Designing a nanobody against a DUF721 domain-containing protein

A glutamate, the second of an adjacent pair on a loop, gives this site its most distinctive feature, a patch of negative charge. The target is a DUF721 domain-containing protein from Inhella, possibly just one domain of it, and the binder is a nanobody of 115 residues. All structures and binding effects described here are predicted, and none is measured.

Target sequence: MSGPRYLHRPLRPTVPAAVPVSQALQAHAGLVHLTQMAQAAQARLTTVKKGLPVSMHGSLVAGAVDEEGWTLLVTSAAAAAKLRQFQPQLQALLQARFGPGLLRIKRTV

Starting nanobody: EVQLVESGGGLVQAGESLRLSCAASGSIANAELIGWYRQPPGKQREGVAAIDSDGNLSYAESVKGRFAISKANAKNTVYLQMNSLRPEDTAVYYCKVILNDLRYWGQGTQVTVSS

Computed backbone of the complex, before any changes:
């Protein structure tokens, strides 16, 4: 009766093939970078929403943050056209909080 | 085409001031953005100060109250007054202009602040 081997079923996560340490470190650094970029983009979207009527919040998606500024993605042409009327005020709001930059409004594909 | 030439960089002691100039070869009055960027040793280039097309001024948090951007349209020149300099302000400083959807950069000027 070999019951002891079944007393502790090992919890084995699916383990991928071993990778070189340098590859694992590169993957970790890349994930940290993407997470930081996503957090920065979300902070800008939150700030933009403070400058807009609540009715407009649902059509907005956080876009890229780079050295030239911020991209706000919009889900429809009608929302984009309406949003461009607010662009100067939103740009100033982002500049006051995050420093130099331009706000660009682009449609999602 | 617009050419940008920076000047005024150098080696200074902490607490001292420098004034950078960026001369443009053509009009920058209608630029979408006129700005100063810097690249500290071993770090990514970052925005320091800018003037947008509405005349709004903006600054990186680390330089607010110490740096001032201005422009003289008659001279096609943008300035960066840098006061109370710190060692962490050490960087290559670049002038940038966005005009008619085209981006123009200067060659950069070195600013080094010693303790």
């Amino acid at each position: 009766m070999s019951g002891p081997r079944y007393l502790h079923r090992p919890l084995r996560p699916t383990v991928p093939a071993a990778v070189p340490v340098s590859q694992a470190l590169q993957a970790h650094a890349g994930l940290v970078h993407l997470t930081q970029m996503a957090q920065a983009a979300q902070a800008r979207l939150t700030t933009v929403k403070k400058g807009l009527p609540v009715s407009m919040h649902g059509s907005l998606v956080a876009g890229a943050v780079d050295e030239e500024g911020w991209t706000l993605l919009v889900t429809s042409a009608a929302a984009a056209a309406k949003l461009r009327q607010f662009q100067p005020q939103l740009q100033a709001l982002l500049q006051a909080r995050f420093g130099p930059g331009l706000l660009r409004i682009k449609r999602t594909v | 085409e617009v050419q940008l030439v920076e000047s005024g960089g150098g080696l200074v002691q902490a607490g001292e001031s420098l004034r950078l100039s960026c001369a443009a070869s053509g009009s920058i009055a209608n630029a979408e953005l006129i700005g100063w960027y810097r690249q500290p040793p071993g770090k990514q280039r970052e925005g320091v100060a800018a003037i947008d097309s509405d005349g709004n001024l903006s600054y990186a948090e680390s330089v607010k109250g110490r740096f001032a951007i201005s422009k003289a349209n008659a001279k096609n020149t943008v300035y960066l007054q840098m006061n109370s300099l710190r060692p962490e302000d050490t960087a290559v400083y670049y002038c940038k202009v966005i005009l008619n959807d085209l981006r123009y950069w200067g060659q950069g000027t070195q600013v080094t602040v010693s303790s």

Numbering runs sequentially along each chain and follows no antibody scheme. The site comprises the target's Glu67 and Glu68, a helical stretch bearing Gln91 and Gln95, a loop from Gly99 to Gly101, and Leu102 on a strand. At the start, nanobody Arg45 forms a salt bridge with target Glu67, while nanobody Lys96 and Arg103 pair with target Glu68.

Each round makes replacements in the best design so far and is compared with it. Only improvements are carried forward. Residues belong to the nanobody unless marked as the target's.

1. Q: What follows from asparagine 56 to tyrosine and tyrosine 59 to isoleucine, both in CDR2? A: Computed binding goes down. Asn56 originally brushes target Ala92 and Gln95, and Tyr59 grazes target Gly99 and Pro100. The variant cannot be placed reliably on the target. A bulky ring may fit poorly beside the helix, but the two effects cannot be separated.

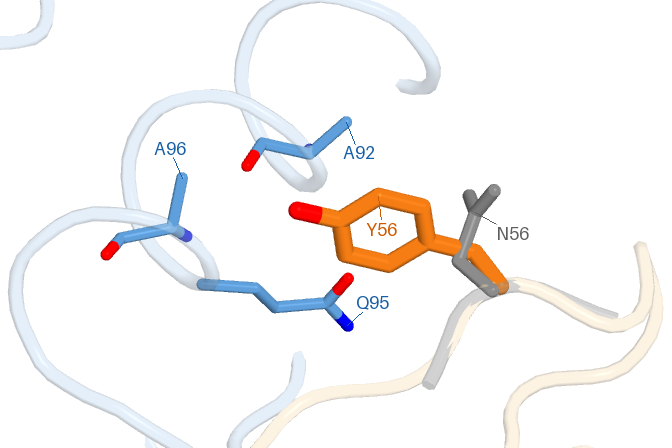
Asparagine 56 to tyrosine, overlaid on the earlier pose near target Ala92, Gln95 and Ala96, with the old side chain gray, the new one orange and target residues blue. Only one of the repeated predictions is pictured each time, with dashes for its possible hydrogen bonds; the discussion ignores those that don't recur across predictions.

2. Q: How does glutamate 32 to glutamine in CDR1 fare? A: The variant is a better predicted binder and becomes the best design so far. Both side chains only skim target Leu102, but Arg103 no longer sits near the like-charged target Arg104. Glutamine keeps the shape while shedding a negative charge, which plausibly suits a site with two glutamates.

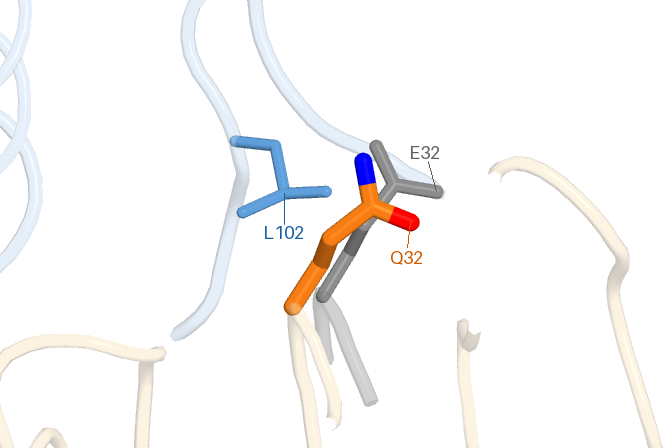
Glutamate 32 to glutamine beside target Leu102.

3. Q: What does isoleucine 98 to arginine in CDR3 do? A: Computed binding drops sharply. Ile98 rests against target Glu68, so a salt bridge might seem within reach, yet no dependable pose emerges. Arginine may be too long here, and Lys96 and Arg103 already supply positive charge nearby.

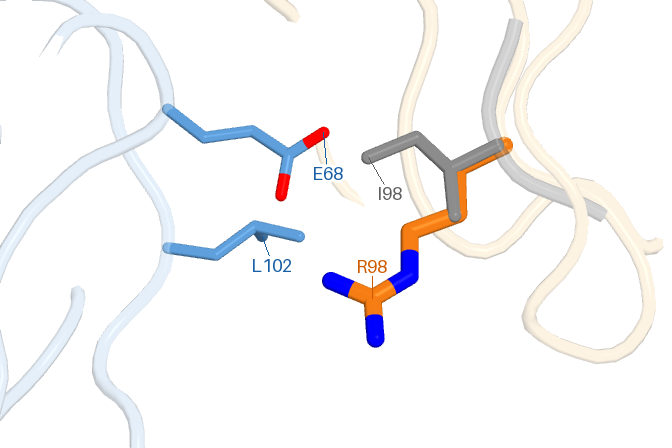
Isoleucine 98 to arginine, overlaid on the earlier pose with target Glu68 and Leu102.

4. Q: What about alanine 29 to serine and leucine 33 to tyrosine, both in CDR1? A: The pair is superior by the score and is carried forward. Position 29 makes no lasting contact either way. Leu33 lies against target Leu102, whereas the larger Tyr33 reaches target Glu68 as well.

   The pose shifts. The Leu57 backbone gains a hydrogen bond to target Gln91, and Ser58 settles against target Gly101, bonding to its backbone. In exchange, Ala50 leaves target Pro100, and Asp52 loses its hydrogen bonds to target Gln91 and Gln95. The ring's wider reach may help, though neither replacement is tested alone.

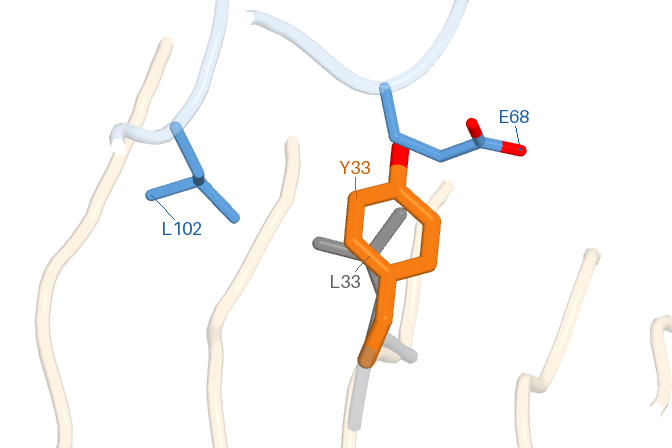
Leucine 33 to tyrosine near target Glu68 and Leu102, with the two binders overlaid.

5. Q: What comes of tyrosine 33 to leucine in CDR1 with isoleucine 98 to threonine in CDR3? A: This is a much poorer predicted binder. Tyr33 and Ile98 both lean on target Glu68, and Tyr33 also covers target Leu102. With both side chains smaller, the nanobody finds no convincing placement, though the old contacts alone do not establish why.

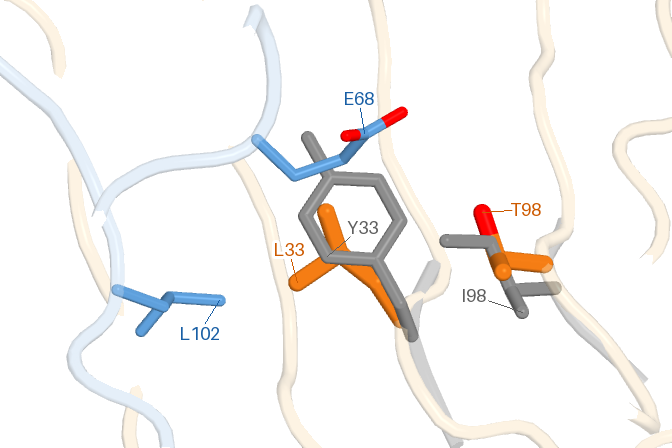
Tyrosine 33 to leucine and isoleucine 98 to threonine, overlaid on the earlier pose with target Glu68 and Leu102.

6. Q: How do tyrosine 59 to phenylalanine in CDR2 and isoleucine 98 to leucine in CDR3 compare? A: They are inferior by the score. Either ring at 59 just grazes target Pro100. Leu98 loses the contact Ile98 makes with target Glu68, although Arg103 now rests against that glutamate. Leucine branches farther from the backbone than isoleucine, which may fit this spot less well.

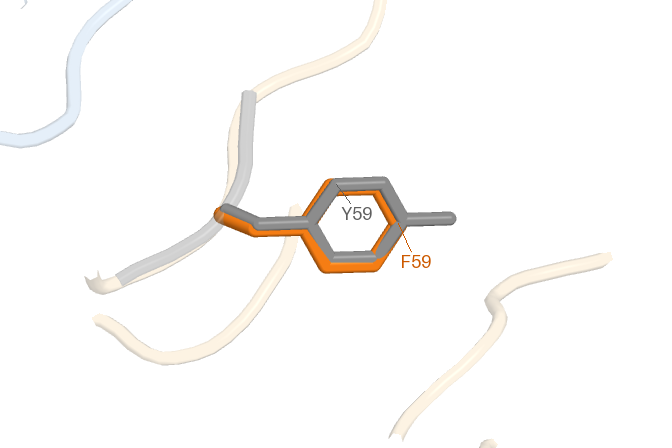
Tyrosine 59 to phenylalanine, with no target residue near enough to draw.

7. Q: What happens with isoleucine 51 to valine and aspartate 52 to arginine in CDR2? A: Computed binding falls a long way. Both original residues only brush target Leu102 in this pose, and the variant has no trustworthy placement. Reversing a charge and lengthening a side chain is the more drastic change, so Arg52 is the likelier, though unproven, cause.

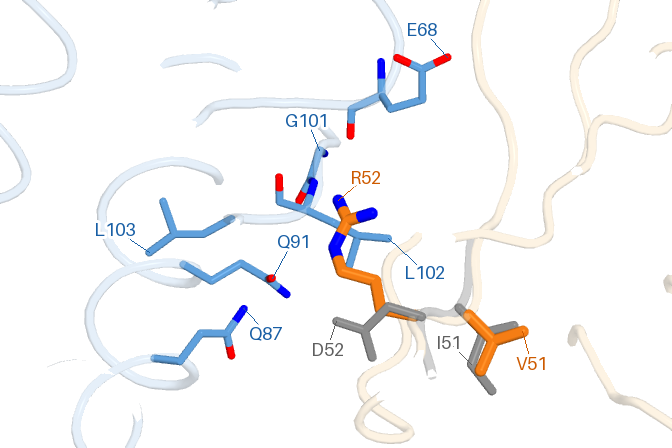
Aspartate 52 to arginine and isoleucine 51 to valine, overlaid on the earlier pose with target residues including Gln91, Gly101 and Leu102.

8. Q: And alanine 50 to threonine with serine 58 to glycine, also in CDR2? A: The result is far inferior by the score. Ala50 skims target Leu102, while Ser58 nestles against target Gly101 and Leu102 and hydrogen-bonds to the Gly101 backbone. The variant's pose is uncertain. Glycine removes the serine side chain and threonine adds bulk, and either could upset a close fit.

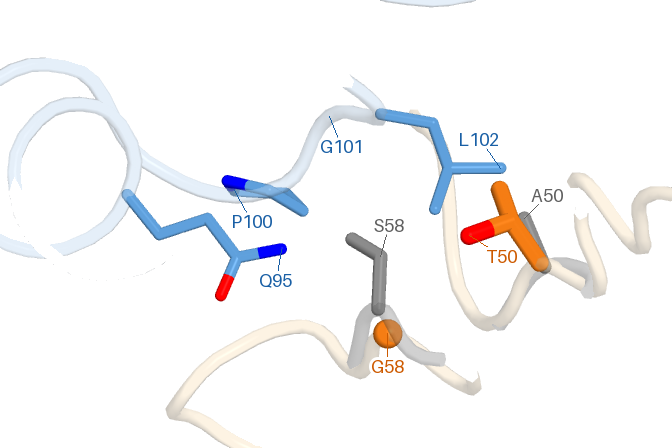
Serine 58 to glycine and alanine 50 to threonine, overlaid on the earlier pose with target Gln95, Pro100, Gly101 and Leu102.

9. Q: What do tyrosine 33 to leucine, aspartate 54 to serine and isoleucine 98 to threonine do together, across all three CDRs? A: Computed binding goes up, making this the best design so far. Leu33 gives up the tyrosine's contact with target Glu68 and lies against target Gly101 and Leu102. Thr98 hydrogen-bonds to target Glu68, which isoleucine's side chain cannot do, and also meets target Leu102. Ser54 grazes target Pro88, where Asp54 has no lasting contact.

   The pose moves again. Gln32 settles on target Leu102, Ala50 returns to target Pro100, and Asp52 regains its bond to target Gln91. Leu57 loses its bond to target Gln91, and Ser58 leaves target Gly101. Only Ser54 distinguishes this variant from round 5, so it makes the difference in this combination. Its faint contact explains little, but removing another negative charge may help.

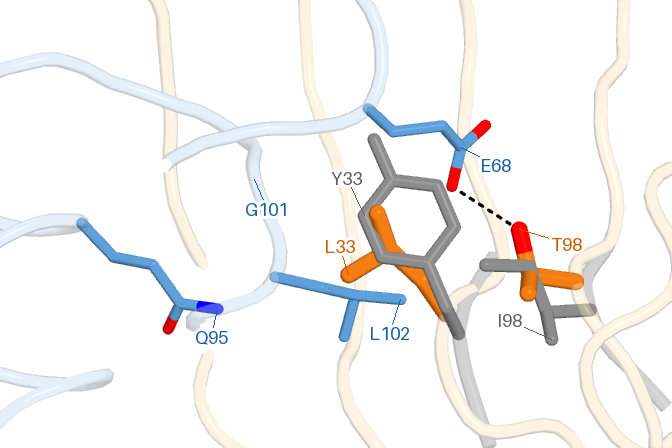
Tyrosine 33 to leucine and isoleucine 98 to threonine near target Glu68, Gly101 and Leu102, with the two binders overlaid.

10. Q: What is the effect of aspartate 52 to glutamate and tyrosine 59 to phenylalanine in CDR2? A: The variant is a far poorer predicted binder. Asp52 hydrogen-bonds to target Gln91 and Gln95, while Tyr59 only skims target Gly99 and Pro100. No reliable pose remains. Glutamate keeps the charge, but its extra carbon may carry the carboxylate past its partners.

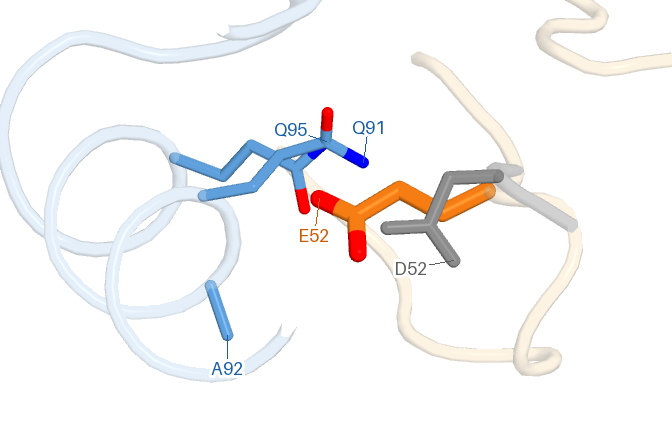
Aspartate 52 to glutamate, overlaid on the earlier pose with target Gln91, Ala92 and Gln95.

11. Q: What of alanine 50 to isoleucine and serine 58 to alanine in CDR2, plus arginine 103 to glycine in CDR3? A: Computed binding goes down steeply. The original residues rest on target Pro100, Gln95 and Glu68, respectively, and the variant cannot be positioned with confidence. Added bulk, a missing hydroxyl and a lost positive charge could each contribute.

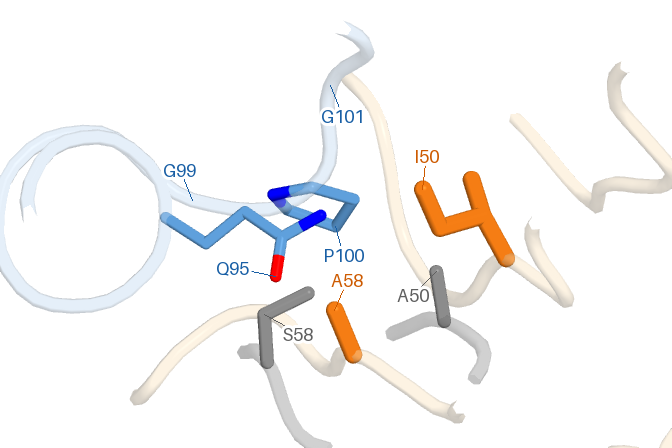
Serine 58 to alanine and alanine 50 to isoleucine near target Gln95, Gly99, Pro100 and Gly101.

12. Q: How does serine 53 to alanine in CDR2 turn out? A: Computed binding is essentially unchanged, so Ser53 stays. Neither residue keeps in contact with the target, and the hydroxyl appears to matter little.

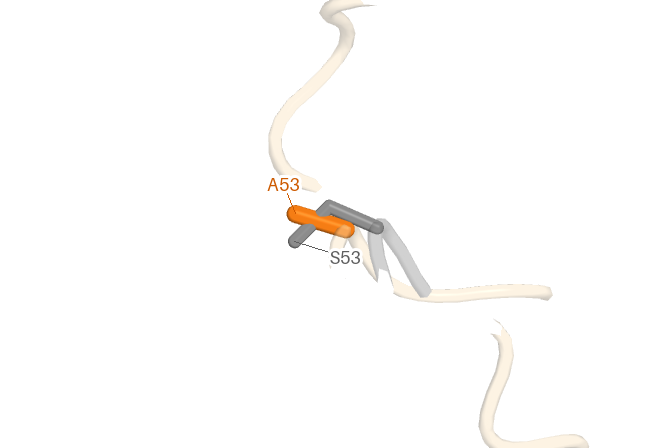
Serine 53 to alanine, with no target residue within drawing range.

13. Q: What follows from asparagine 56 to tyrosine and serine 58 to asparagine in CDR2? A: The pair is much inferior by the score. Asn56 now hydrogen-bonds to target Gln95, and Ser58 sits against the same glutamine. The variant yields no dependable pose, perhaps because two larger side chains crowd the target helix.

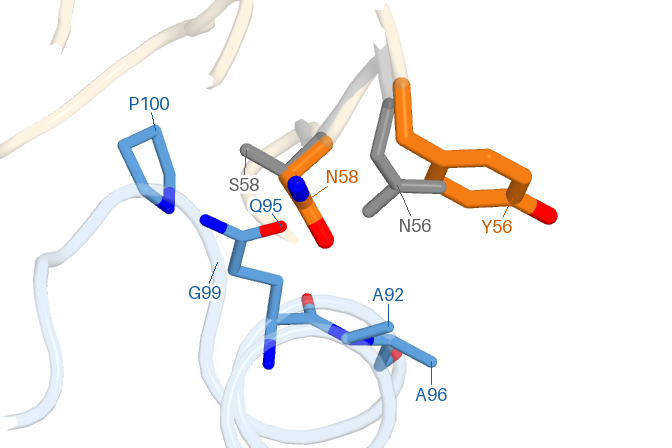
Serine 58 to asparagine and asparagine 56 to tyrosine, overlaid on the earlier pose with target residues including Ala92, Gln95 and Pro100.

14. Q: What about aspartate 52 to leucine and serine 58 to arginine in CDR2? A: This makes a much poorer predicted binder, with no convincing placement. Leucine's side chain cannot reproduce the Asp52 hydrogen bonds to target Gln91 and Gln95. Arginine also needs far more room than Ser58 occupies beside target Gln95.

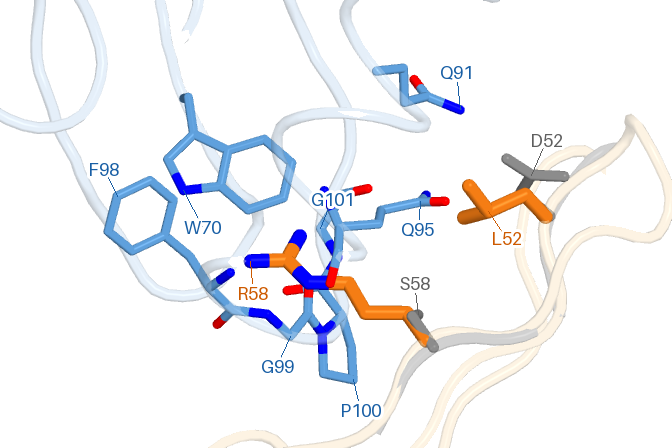
Serine 58 to arginine and aspartate 52 to leucine, overlaid on the earlier pose with target residues including Gln91, Gln95 and Pro100.

15. Q: What does tyrosine 59 to asparagine in CDR2 do? A: The designs are about level by the score, and Tyr59 is retained. Both residues lightly touch target Gly99 and Pro100. The ring seems dispensable here, which points suspicion in round 10 toward Glu52.

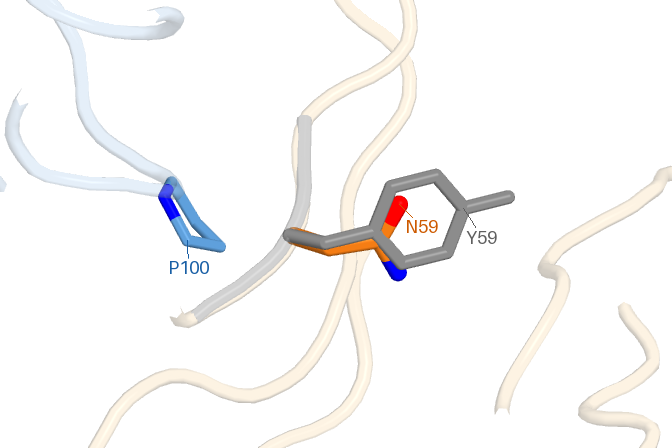
Tyrosine 59 to asparagine beside target Pro100.

16. Q: How do asparagine 56 to histidine and leucine 57 to proline in CDR2 fare with threonine 98 to isoleucine in CDR3? A: Computed binding goes down. His56 only brushes target Ala92 and Gln95, losing the hydrogen bond to the latter. Position 57 has no lasting contact either way. Ile98 loses the bond to target Glu68 and merely grazes it and target Leu102. Gln32 also slips off target Leu102, and Leu33 off target Gly101. The missing hydrogen bonds offer a plausible explanation.

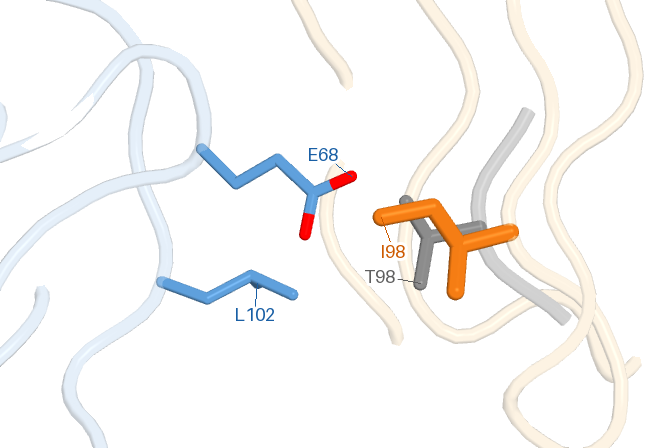
Threonine 98 to isoleucine near target Glu68 and Leu102.

17. Q: What happens with asparagine 56 to glycine and tyrosine 59 to aspartate in CDR2? A: The variant is far inferior by the score. Gly56 loses the bond to target Gln95, while Asp59 skims target Gly99 and Pro100 as tyrosine does. The bonds from Asp52 to target Gln95 and from Lys64 to the target Ala96 backbone vanish too. The missing amide may loosen this network, and the added negative charge may also hurt.

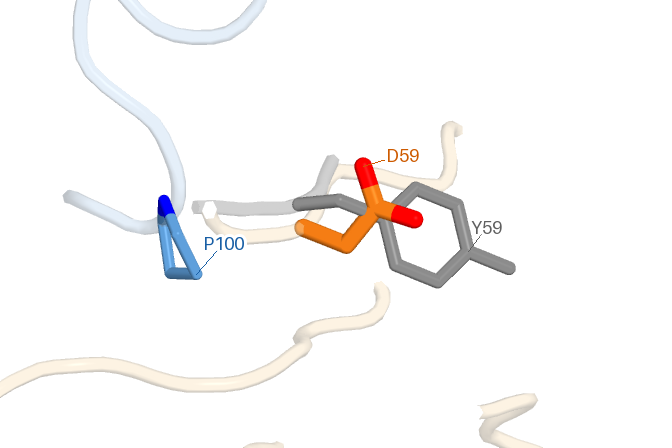
Tyrosine 59 to aspartate beside target Pro100.

18. Q: What comes of aspartate 52 to serine in CDR2 with arginine 103 to tyrosine in CDR3? A: Computed binding is much lower. Ser52 only brushes target Gln91 and Gln95, apparently too short to keep the aspartate's hydrogen bonds. Tyr103 still lies against target Glu68 but lacks arginine's complementary charge. Either loss could matter.

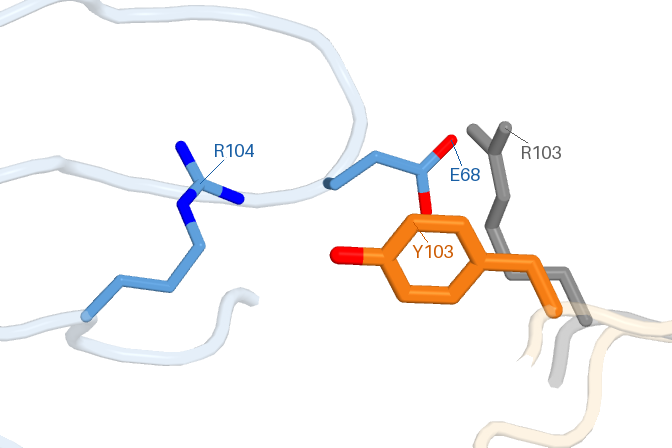
Arginine 103 to tyrosine near target Glu68 and Arg104.

19. Q: What is the effect of serine 58 to threonine in CDR2 with threonine 98 to isoleucine in CDR3? A: The variant is a far poorer predicted binder, and its pose is unresolved. Ser58 fits against target Gln95, where an extra methyl group may intrude. Isoleucine removes the hydroxyl that lets Thr98 bond to target Glu68 while lying against target Leu102.

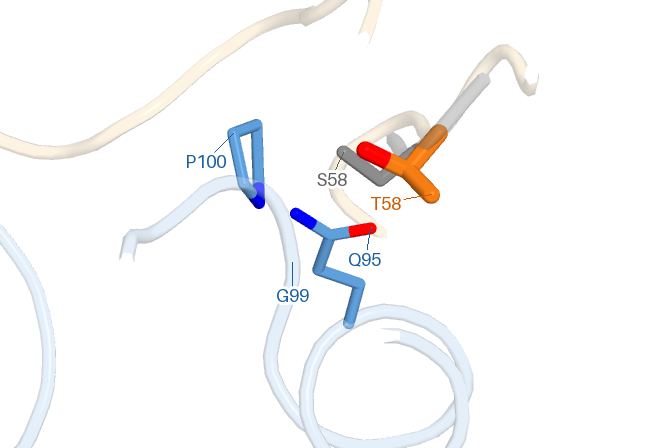
Serine 58 to threonine near target Gln95, Gly99 and Pro100.

The best design overall comes from round 9. It carries Ser29, Gln32, Ser54 and Thr98, with position 33 back at leucine. It is a far better predicted binder than the start, although its modelled interface is only moderately confident.

Final nanobody: EVQLVESGGGLVQAGESLRLSCAASGSISNAQLIGWYRQPPGKQREGVAAIDSSGNLSYAESVKGRFAISKANAKNTVYLQMNSLRPEDTAVYYCKVTLNDLRYWGQGTQVTVSS

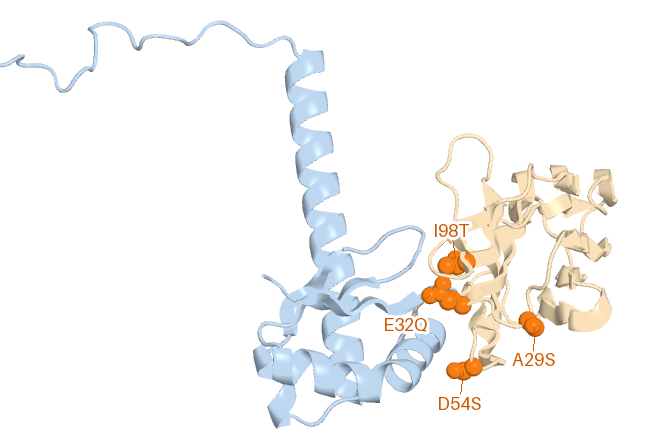
The final complex, with the target pale blue, the nanobody pale orange and side chains that differ from the start as orange spheres.

What does this target want from a binder? At target Glu67 and Glu68, the predictions favor positive partners: Arg45 and Lys96 form salt bridges, Arg103 lies alongside Glu68, and framework Tyr37 and Trp105 rest against Glu67. In the final pose, position 98 suits a compact side chain like threonine, which bonds to target Glu68 and joins Gln32 and Leu33 in covering target Leu102.

Along the target helix, the predictions favor short polar side chains. Asp52 bonds to target Gln91 and Gln95, and Asn56 to target Gln95, while framework Lys64 reaches the target Ala96 backbone. Small Ala50 and Ser58 fit against target Pro100 and Gln95. Neutral residues are favored over acidic ones at 32 and, in the combination tested, at 54. Alanine at 53 and asparagine at 59 are tolerated.

The predictions argue against arginine at 98 and against altering Ala50, Asp52, Asn56, Ser58 or Arg103. Every variant that changes one of those five scores lower, but always with several replacements at once, so the evidence for any single position remains indirect.